The target is a chalcone isomerase family protein from the bacterium *Catenovulum sediminis*, and the stretch used here may be one domain of it. Every structure and every outcome below was computed by a model, and none was measured in an experiment.

Target sequence: MKLLLIFLSIFCLSIGQAEENAKTLTTDTHPEKFWQFVQPTGRAQLKVLFWQVYDAWYYQTNSQQALRLRYLRDFSKNELIKETLQQWKRMELYTDSHQKWLDQLVYIWPDISAGDELTLLIDAQASSYFFYNNQLIGSISAQNFGQDFLMIWLGEEAEYPDVRDQLLGHKSK

The site is a mixed surface. Its greasy part comes from the strand residues L46, V48, W51 and V53 and the loop residues L49, F50 and F75. Around these lie charged and polar groups: R73, D74, S76 and D111 in loops, N78, E79, K82, E83 and Q86 on a helix, and E159 and Y160 in another loop.

The binder is a 75-residue minibinder that meets this site with two helices. Helix 1 runs across the strands and along the target's charged helix, while helix 2 covers F50 and W51 and reaches R73. Each step below tried one or more mutations on the parent sequence, meaning the best design so far.

Starting binder sequence: SPEAMFNAVFRRIMRLVRLAERRGDEESLEVLEEIAKKLDEVFDNRDGFDPEEVEEKFEGFMERLEEMEREMASR

In silico complex, binder last:
């Protein structure tokens, strides 16, 4: 009886500390937990023919945005970088600045296995942070990077308009 | 590697599917689905083939998709 009560007290205290730290994380110091405590604006799955490619969640607050991707297939980092380049070119956004950012992403992004998550968080100062399976792996402080990256999924010229509309919290059609 | 070759073909199919969908090109979508099924079969059974044969199959997929892309662009 006493040992069980002590165990529950320790467990409850640990939960309370984690919850308090998580609230602090959502505002200032630990952005990697943002999507655990913010309701998604929308969610979607990209399907191409019979292939399920990724699940996606979009989150926003008054000052922050996040795009969480759970890949359902393997992708190398070079393939992800090549896709990003091609999307920015298709959207007529590609500049020397974008190439410099792609060069930085070579050192930030890992190879992706099916089931892995890659998340972008854009903070209140428009700095961008990448998380791999909820672990911070790098950042890009250039103020335009995060929005230009999000436009690939959320912009008017997004390649998959149904995914965009679902991520923005709109129903299909 | 077989994984890298698969992903290259897969990405080309993704782009062509998107183009065909925007155009309502059901004939191309049917062909792309057939190619996608064969690609998965080759990849899933890759250990049962000679490695050089696997490479030739992936190269063949890429050549077929490049031809389709040229044909779709001419329309």
């Amino acid at each position: 009886m006493k040992l069980l009560l002590i165990f529950l007290s320790i467990f409850c205290l640990s939960i309370g500390q984690a919850e308090e730290n998580a609230k602090t994380l959502t505002t200032d110091t630990h952005p990697e937990k943002f999507w655990q405590f913010v309701q998604p604006t929308g969610r979607a799955q990209l399907k191409v023919l019979f292939w399920q490619v990724y699940d996606a969640w979009y989150y926003q607050t008054n000052s922050q945005q996040a795009l969480r991707l759970r890949y359902l297939r393997d992708f190398s980092k070079n393939e992800l970088i090549k896709e990003t380049l091609q999307q920015w070119k298709r959207m007529e956004l590609y500049t020397d600045s974008h190439q410099k950012w792609l060069d930085q992403l070579v050192y930030i992004w890992p190879d992706i296995s099916a089931g892995d998550e890659l998340t972008l968080l854009i903070d209140a100062q428009a700095s961008s942070y990448f998380f791999y399976n909820n672990q911070l792996i790098g950042s890009i402080s250039a103020q335009n990077f995060g929005q230009d990256f999000l436009m690939i999924w959320l912009g008017e010229e997004a390649e998959y308009p149904d995914v965009r509309d679902q991520l923005l919290g709109h129903k299909s059609k | 590697s077989p994984e890298a070759m698969f992903n290259a073909v897969f990405r080309r199919i993704m782009r062509l599917v998107r183009l065909a969908e925007r155009r309502g090109d059901e004939e191309s979508l049917e062909v792309l689905e057939e190619i996608a099924k064969k690609l998965d079969e080759v990849f899933d059974n890759r250990d049962g083939f000679d490695p050089e044969e696997v490479e030739e199959k992936f190269e063949g997929f890429m050549e077929r998709l490049e031809e389709m892309e040229r044909e779709m662009a001419s329309r």

### Step 1: A36N

After A36N, the binder was predicted to show a large loss in affinity relative to the parent sequence, which was kept. A36 sits on helix 2, where its small methyl side chain lay against the target's F50 and W51. With asparagine there, the model no longer settled on a reliable placement, so no new contacts can be read. A likely reason is that a larger, polar side chain suits a spot between two aromatic residues poorly.

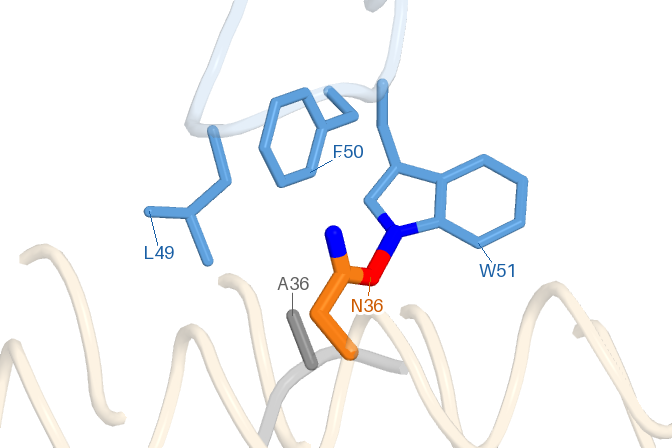
Close-up of A36N, with the old side chain in gray, the new one in orange and the target's L49, F50 and W51 in blue. In every panel, a dashed line is a polar contact in that particular model; the discussion ignores those that don't recur across predictions.

### Step 2: I13W/E33V

Under I13W/E33V, binding to the target was predicted to be much worse, and the parent sequence stood. In the parent, I13 on helix 1 rested on the target's W51, and E33 on helix 2 lay against L49 and F50. The model gave no trustworthy pose for the double mutant. Because the two mutations arrived together, this step alone cannot say which did the damage.

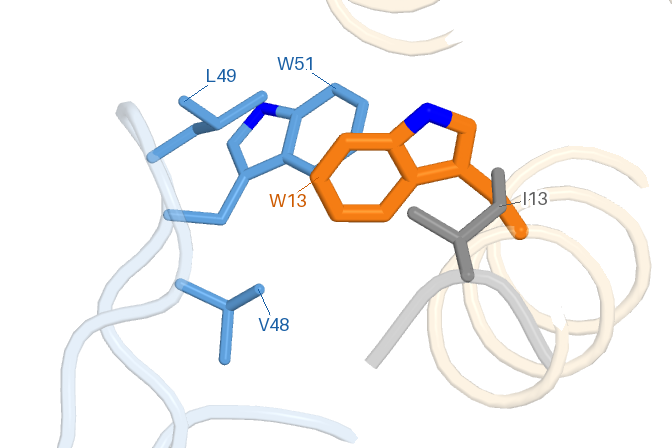
Close-up of I13W, with the target's V48, L49 and W51.

### Step 3: R15L

Here R15L was predicted to keep binding about steady, and it was not carried forward. R15, on helix 1, had formed a salt bridge with the target's E83 and a hydrogen bond to Q86. Leucine can do neither, and it made no lasting contact of its own. The binder's E33 also lost its contact with L49. That so little changed suggests that this charged pairing, probably exposed to water, added little net binding.

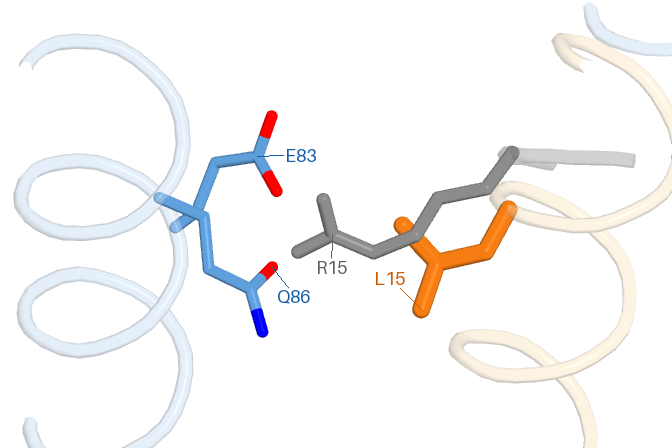
Close-up of R15L, with the target's E83 and Q86.

### Step 4: F10Y

Were the binder to take on F10Y, the predicted result would be a loss of binding, so the parent sequence was retained. F10, on helix 1, had touched the target's W51, V53, R73 and F75. Tyrosine kept three of these neighbors but lost V53. It also brought a hydroxyl group for which no hydrogen-bonding partner appeared, and a polar group left without a partner may explain the cost.

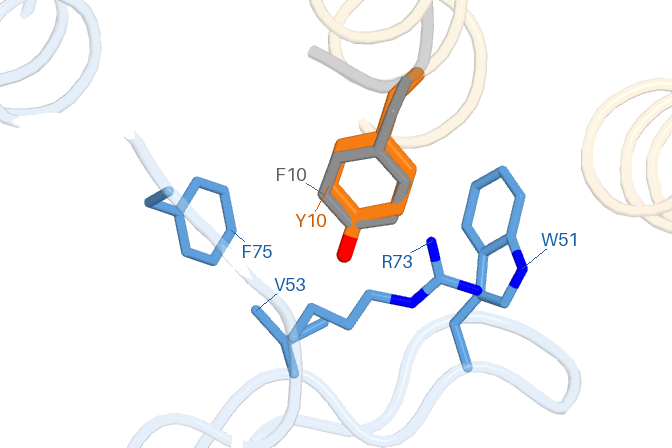
Close-up of F10Y, with the target's W51, V53, R73 and F75.

### Step 5: N7R

The predicted outcome of N7R for engagement of the target was essentially no change, and the parent sequence carried on. N7, on helix 1, had lain against the target's E79. Arginine formed a salt bridge with E79 and also reached D74. Meanwhile the binder's R11 shifted its own salt bridge from E83 to E79. The new charge pair may have been offset by this rearrangement, since two arginines now shared one glutamate.

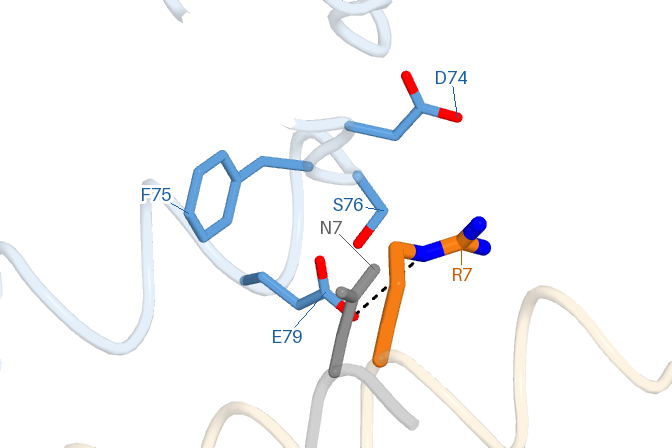
Close-up of N7R, with the target's D74, F75, S76 and E79.

### Step 6: L29Y

After L29Y, the binder was predicted to show rough parity in affinity with the parent sequence, which stayed in place. L29, on helix 2, had only grazed the target's L49, and the larger tyrosine made fuller contact with it. One more contact with a single loop residue at the margin of the site was apparently too little to matter.

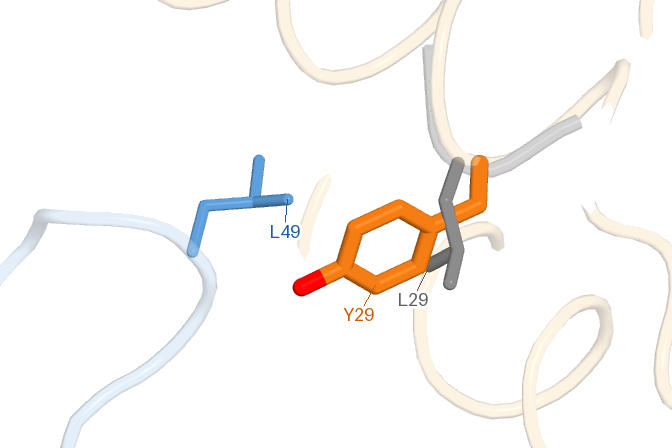
Close-up of L29Y, with the target's L49.

### Step 7: A4V

Under A4V, binding to the target was predicted to be nearly unaffected, and the mutation was not kept. A4, near the start of helix 1, had come only marginally close to the target's E79. Valine made no lasting contact at all. A slightly larger greasy side chain offers a charged glutamate little, which fits the flat result.

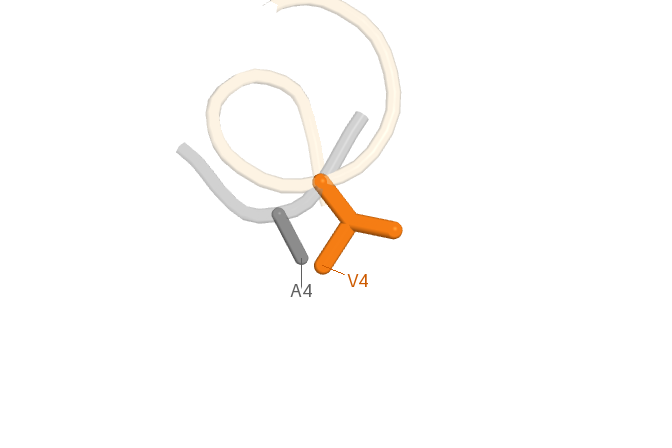
Close-up of A4V, where no target residue is close enough to be drawn.

### Step 8: I13Y

Here I13Y was predicted to lower binding severely, and the parent sequence was kept. This mutation tested position 13 by itself. Isoleucine had rested on the target's W51; with tyrosine, the model found no dependable pose. The contacts therefore cannot show what failed, though the bulk of the ring is a plausible cause. The result also makes I13W a likely contributor to the loss in Step 2, without clearing E33V.

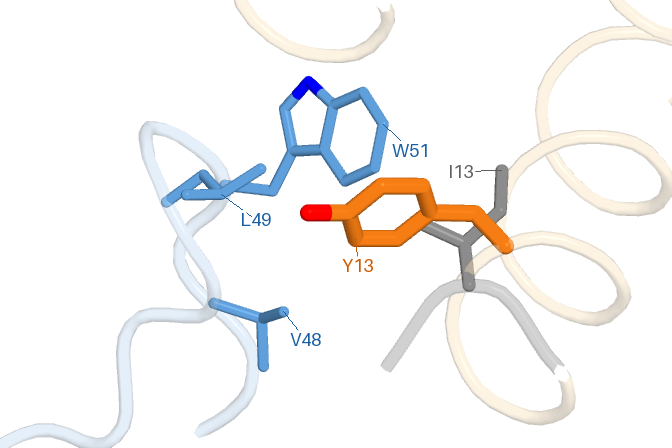
Close-up of I13Y, with the target's V48, L49 and W51.

### Step 9: A8T/I13K

Were the binder to take on A8T/I13K, the predicted result would be a large loss of binding, so neither mutation was carried forward. A8, on helix 1, had made no lasting contact with the target, whereas I13 had covered W51. Again no reliable pose emerged. Putting a charged lysine in place of a greasy residue facing W51 is the likelier culprit, but the pairing leaves some doubt about A8T.

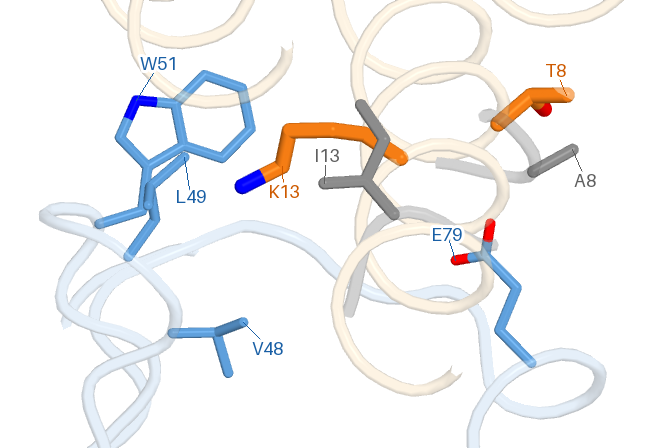
Close-up of A8T/I13K, with the target's V48, L49, W51 and E79.

### Step 10: A8I/R18Y

The predicted outcome of A8I/R18Y for engagement of the target was little or no change, and the parent sequence remained. I8 touched the target no more steadily than A8 had. R18, further along helix 1, had made a hydrogen bond to the backbone of the target's E159 while lying against E159 and Y160. Tyrosine kept the packing but lost the hydrogen bond. The binder's R11 gained a contact with E83. The retained packing may have made up for the lost bond, though the two mutations cannot be separated.

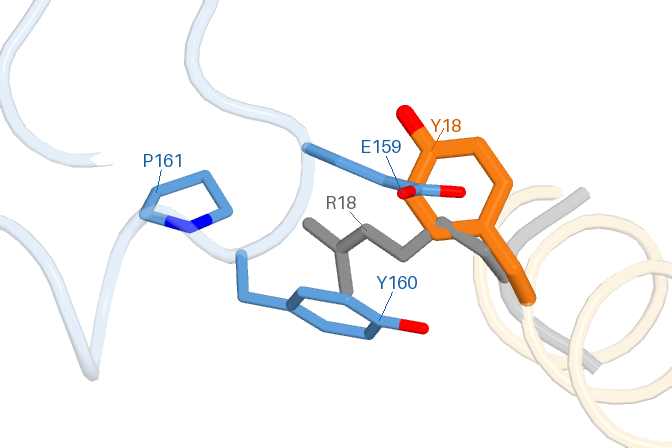
Close-up of R18Y, with the target's E159, Y160 and P161.

### Step 11: E33T

After E33T, the binder was predicted to show about the same affinity as the parent sequence, which was kept. E33, on helix 2, had lain against the target's L49 and F50. The shorter threonine kept F50 and gave up L49. Neither residue had a polar partner on the target here, so little was at stake in trading one for the other.

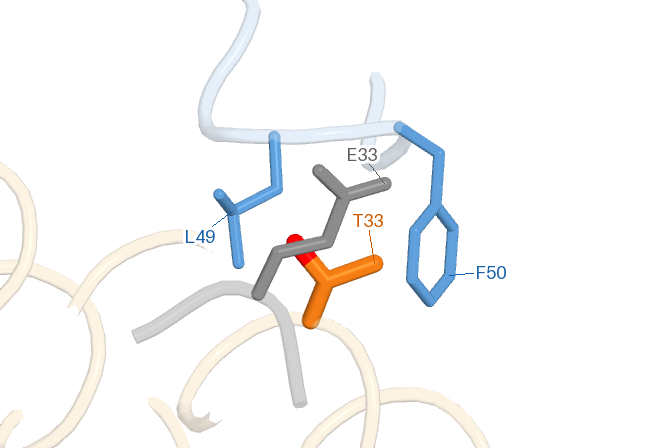
Close-up of E33T, with the target's L49 and F50.

### Step 12: E3L

Under E3L, binding to the target was predicted to be better, and the mutation joined the parent sequence. E3, near the start of helix 1, had made no lasting contact. L3 came just within reach of the target's D74 and E79, and the binder's N7 now touched F75. Since D74 and E79 are both acidic, removing a negative charge nearby may have helped.

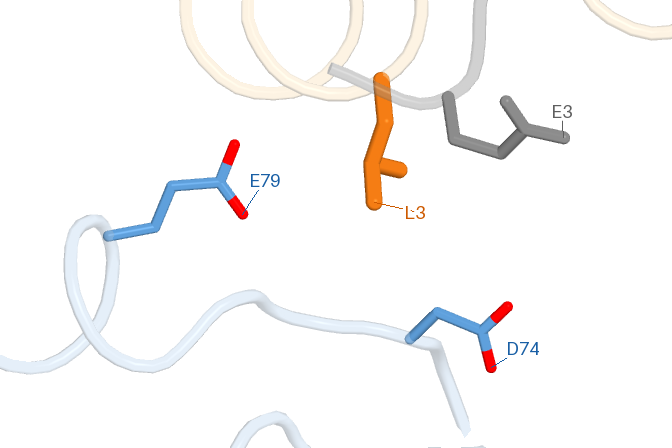
Close-up of E3L, with the target's D74 and E79.

### Step 13: K37R

Here K37R was predicted to keep binding much the same, so the parent sequence, now with L3, was unchanged. K37, on helix 2, had lain against the target's F50, and R37 did likewise. Both side chains are long and positively charged, so a similar result is unsurprising.

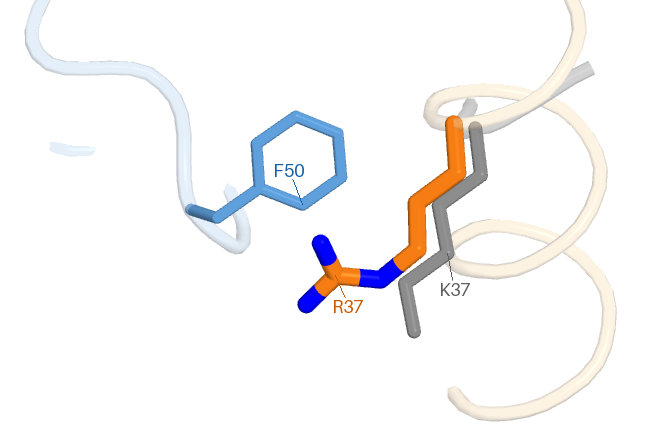
Close-up of K37R, with the target's F50.

### Step 14: F6L

Were the binder to take on F6L, the predicted result would be almost no change in binding, and the parent sequence was retained. F6, on helix 1, had lain against the target's R73, and the smaller leucine scarcely reached it. The aromatic contact with R73 therefore seems to have contributed little.

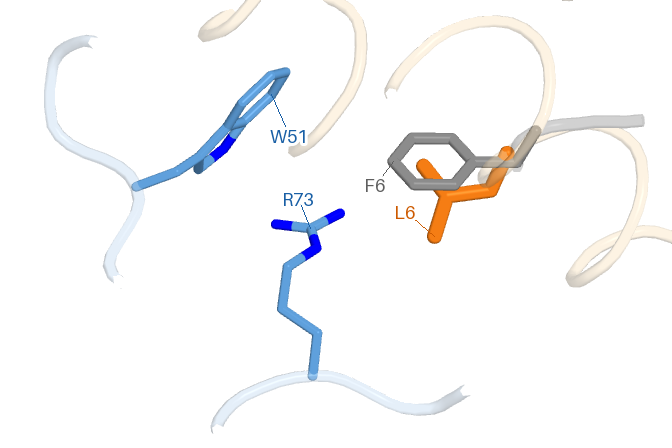
Close-up of F6L, with the target's W51 and R73.

### Step 15: A4D

The predicted outcome of A4D for engagement of the target was an improvement, and D4 was carried forward. Where A4 had only skirted E79, D4 formed hydrogen bonds with the target's S76 and N78. Nearby, L3 now packed against F75 and S76, and N7 exchanged a hydrogen bond to E79 for one to the backbone of S76. There were costs: D4 sat close to the like-charged E79, and F6 lost its contact with R73. The new hydrogen bonds to polar partners probably outweighed them.

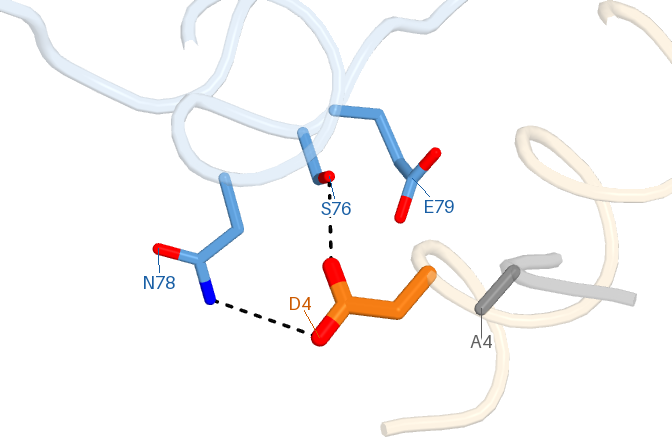
Close-up of A4D, with the target's S76, N78 and E79.

### Step 16: N7S/F43Y

After N7S/F43Y, the binder was predicted to show a gain in affinity over the parent sequence, and both mutations were kept. On helix 1, S7 held the hydrogen bond to the backbone of S76 and the contacts with F75 and E79, but gave up N7's bond to the backbone of D74. On helix 2, Y43 still lay against D74 and added a hydrogen bond to it, which phenylalanine could not make. L3 also reached D111, and R11 touched E79 and E83. The new tyrosine bond is an attractive explanation, but the step does not isolate it from N7S.

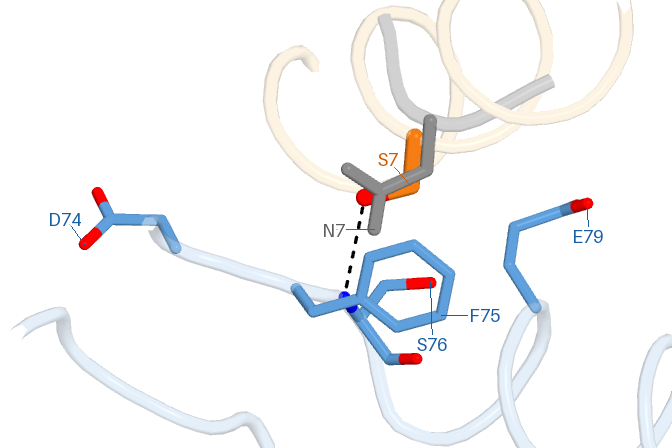
Close-up of N7S, with the target's D74, F75, S76 and E79.

### Step 17: F10Q

Under F10Q, binding to the target was predicted to be better, and Q10 entered the parent sequence. Like the tyrosine of Step 4, glutamine kept W51, R73 and F75 and lost V53. Unlike it, glutamine formed hydrogen bonds with R73 and with the backbone of D74. That difference may explain why one polar replacement gained and the other lost, although the two were tried in different parent sequences. Around it, F6 now touched D74, S7 touched S76 and M14 touched W51, while R11 lost its packing against E79.

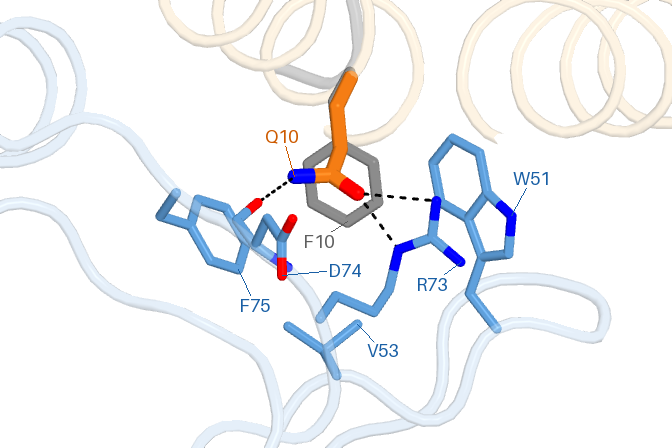
Close-up of F10Q, with the target's W51, V53, R73, D74 and F75.

### The final design and its lessons

The best design overall was the one that left Step 17, carrying E3L, A4D, N7S, F10Q and F43Y. It was predicted to bind far better than the starting binder.

Final binder sequence: SPLDMFSAVQRRIMRLVRLAERRGDEESLEVLEEIAKKLDEVYDNRDGFDPEEVEEKFEGFMERLEEMEREMASR

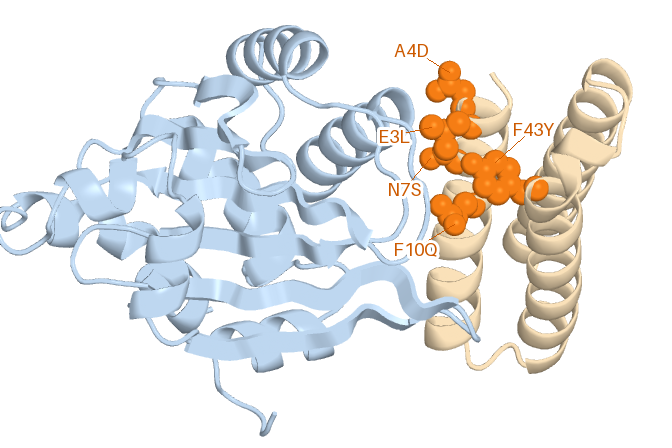
The whole final complex, with the target in pale blue, the binder in pale orange and the side chains that differ from the start as orange spheres.

The predictions favor a binder that treats this site as two neighboring surfaces. Around W51 and F50, they favor a close, greasy fit. Position 13 should stay isoleucine: tyrosine alone was ruinous, and tryptophan and lysine failed in company with other mutations. Position 36 should stay small, since asparagine, the only alternative tried, was also ruinous.

Around D74, F75, S76 and N78, the predictions favor compact or polar side chains that find partners. Aspartate at 4 met S76 and N78, while valine there gained nothing. Glutamine at 10 met R73 and the backbone of D74, while tyrosine found no such partner and lost ground. Leucine at 3 was better than glutamate beside the acidic D74 and E79. Serine at 7 and tyrosine at 43 came as a pair, so their separate worth is unknown.

Other positions were forgiving. Single changes at 6, 15, 29, 33 and 37 made little difference, as did tyrosine at 18 together with isoleucine at 8. What to avoid, then, is bulk or charge at 13, a larger polar group at 36, and polar atoms left without a partner at 10. Nor should an added contact or salt bridge be assumed to help: L29Y and N7R each gained one, with no predicted benefit.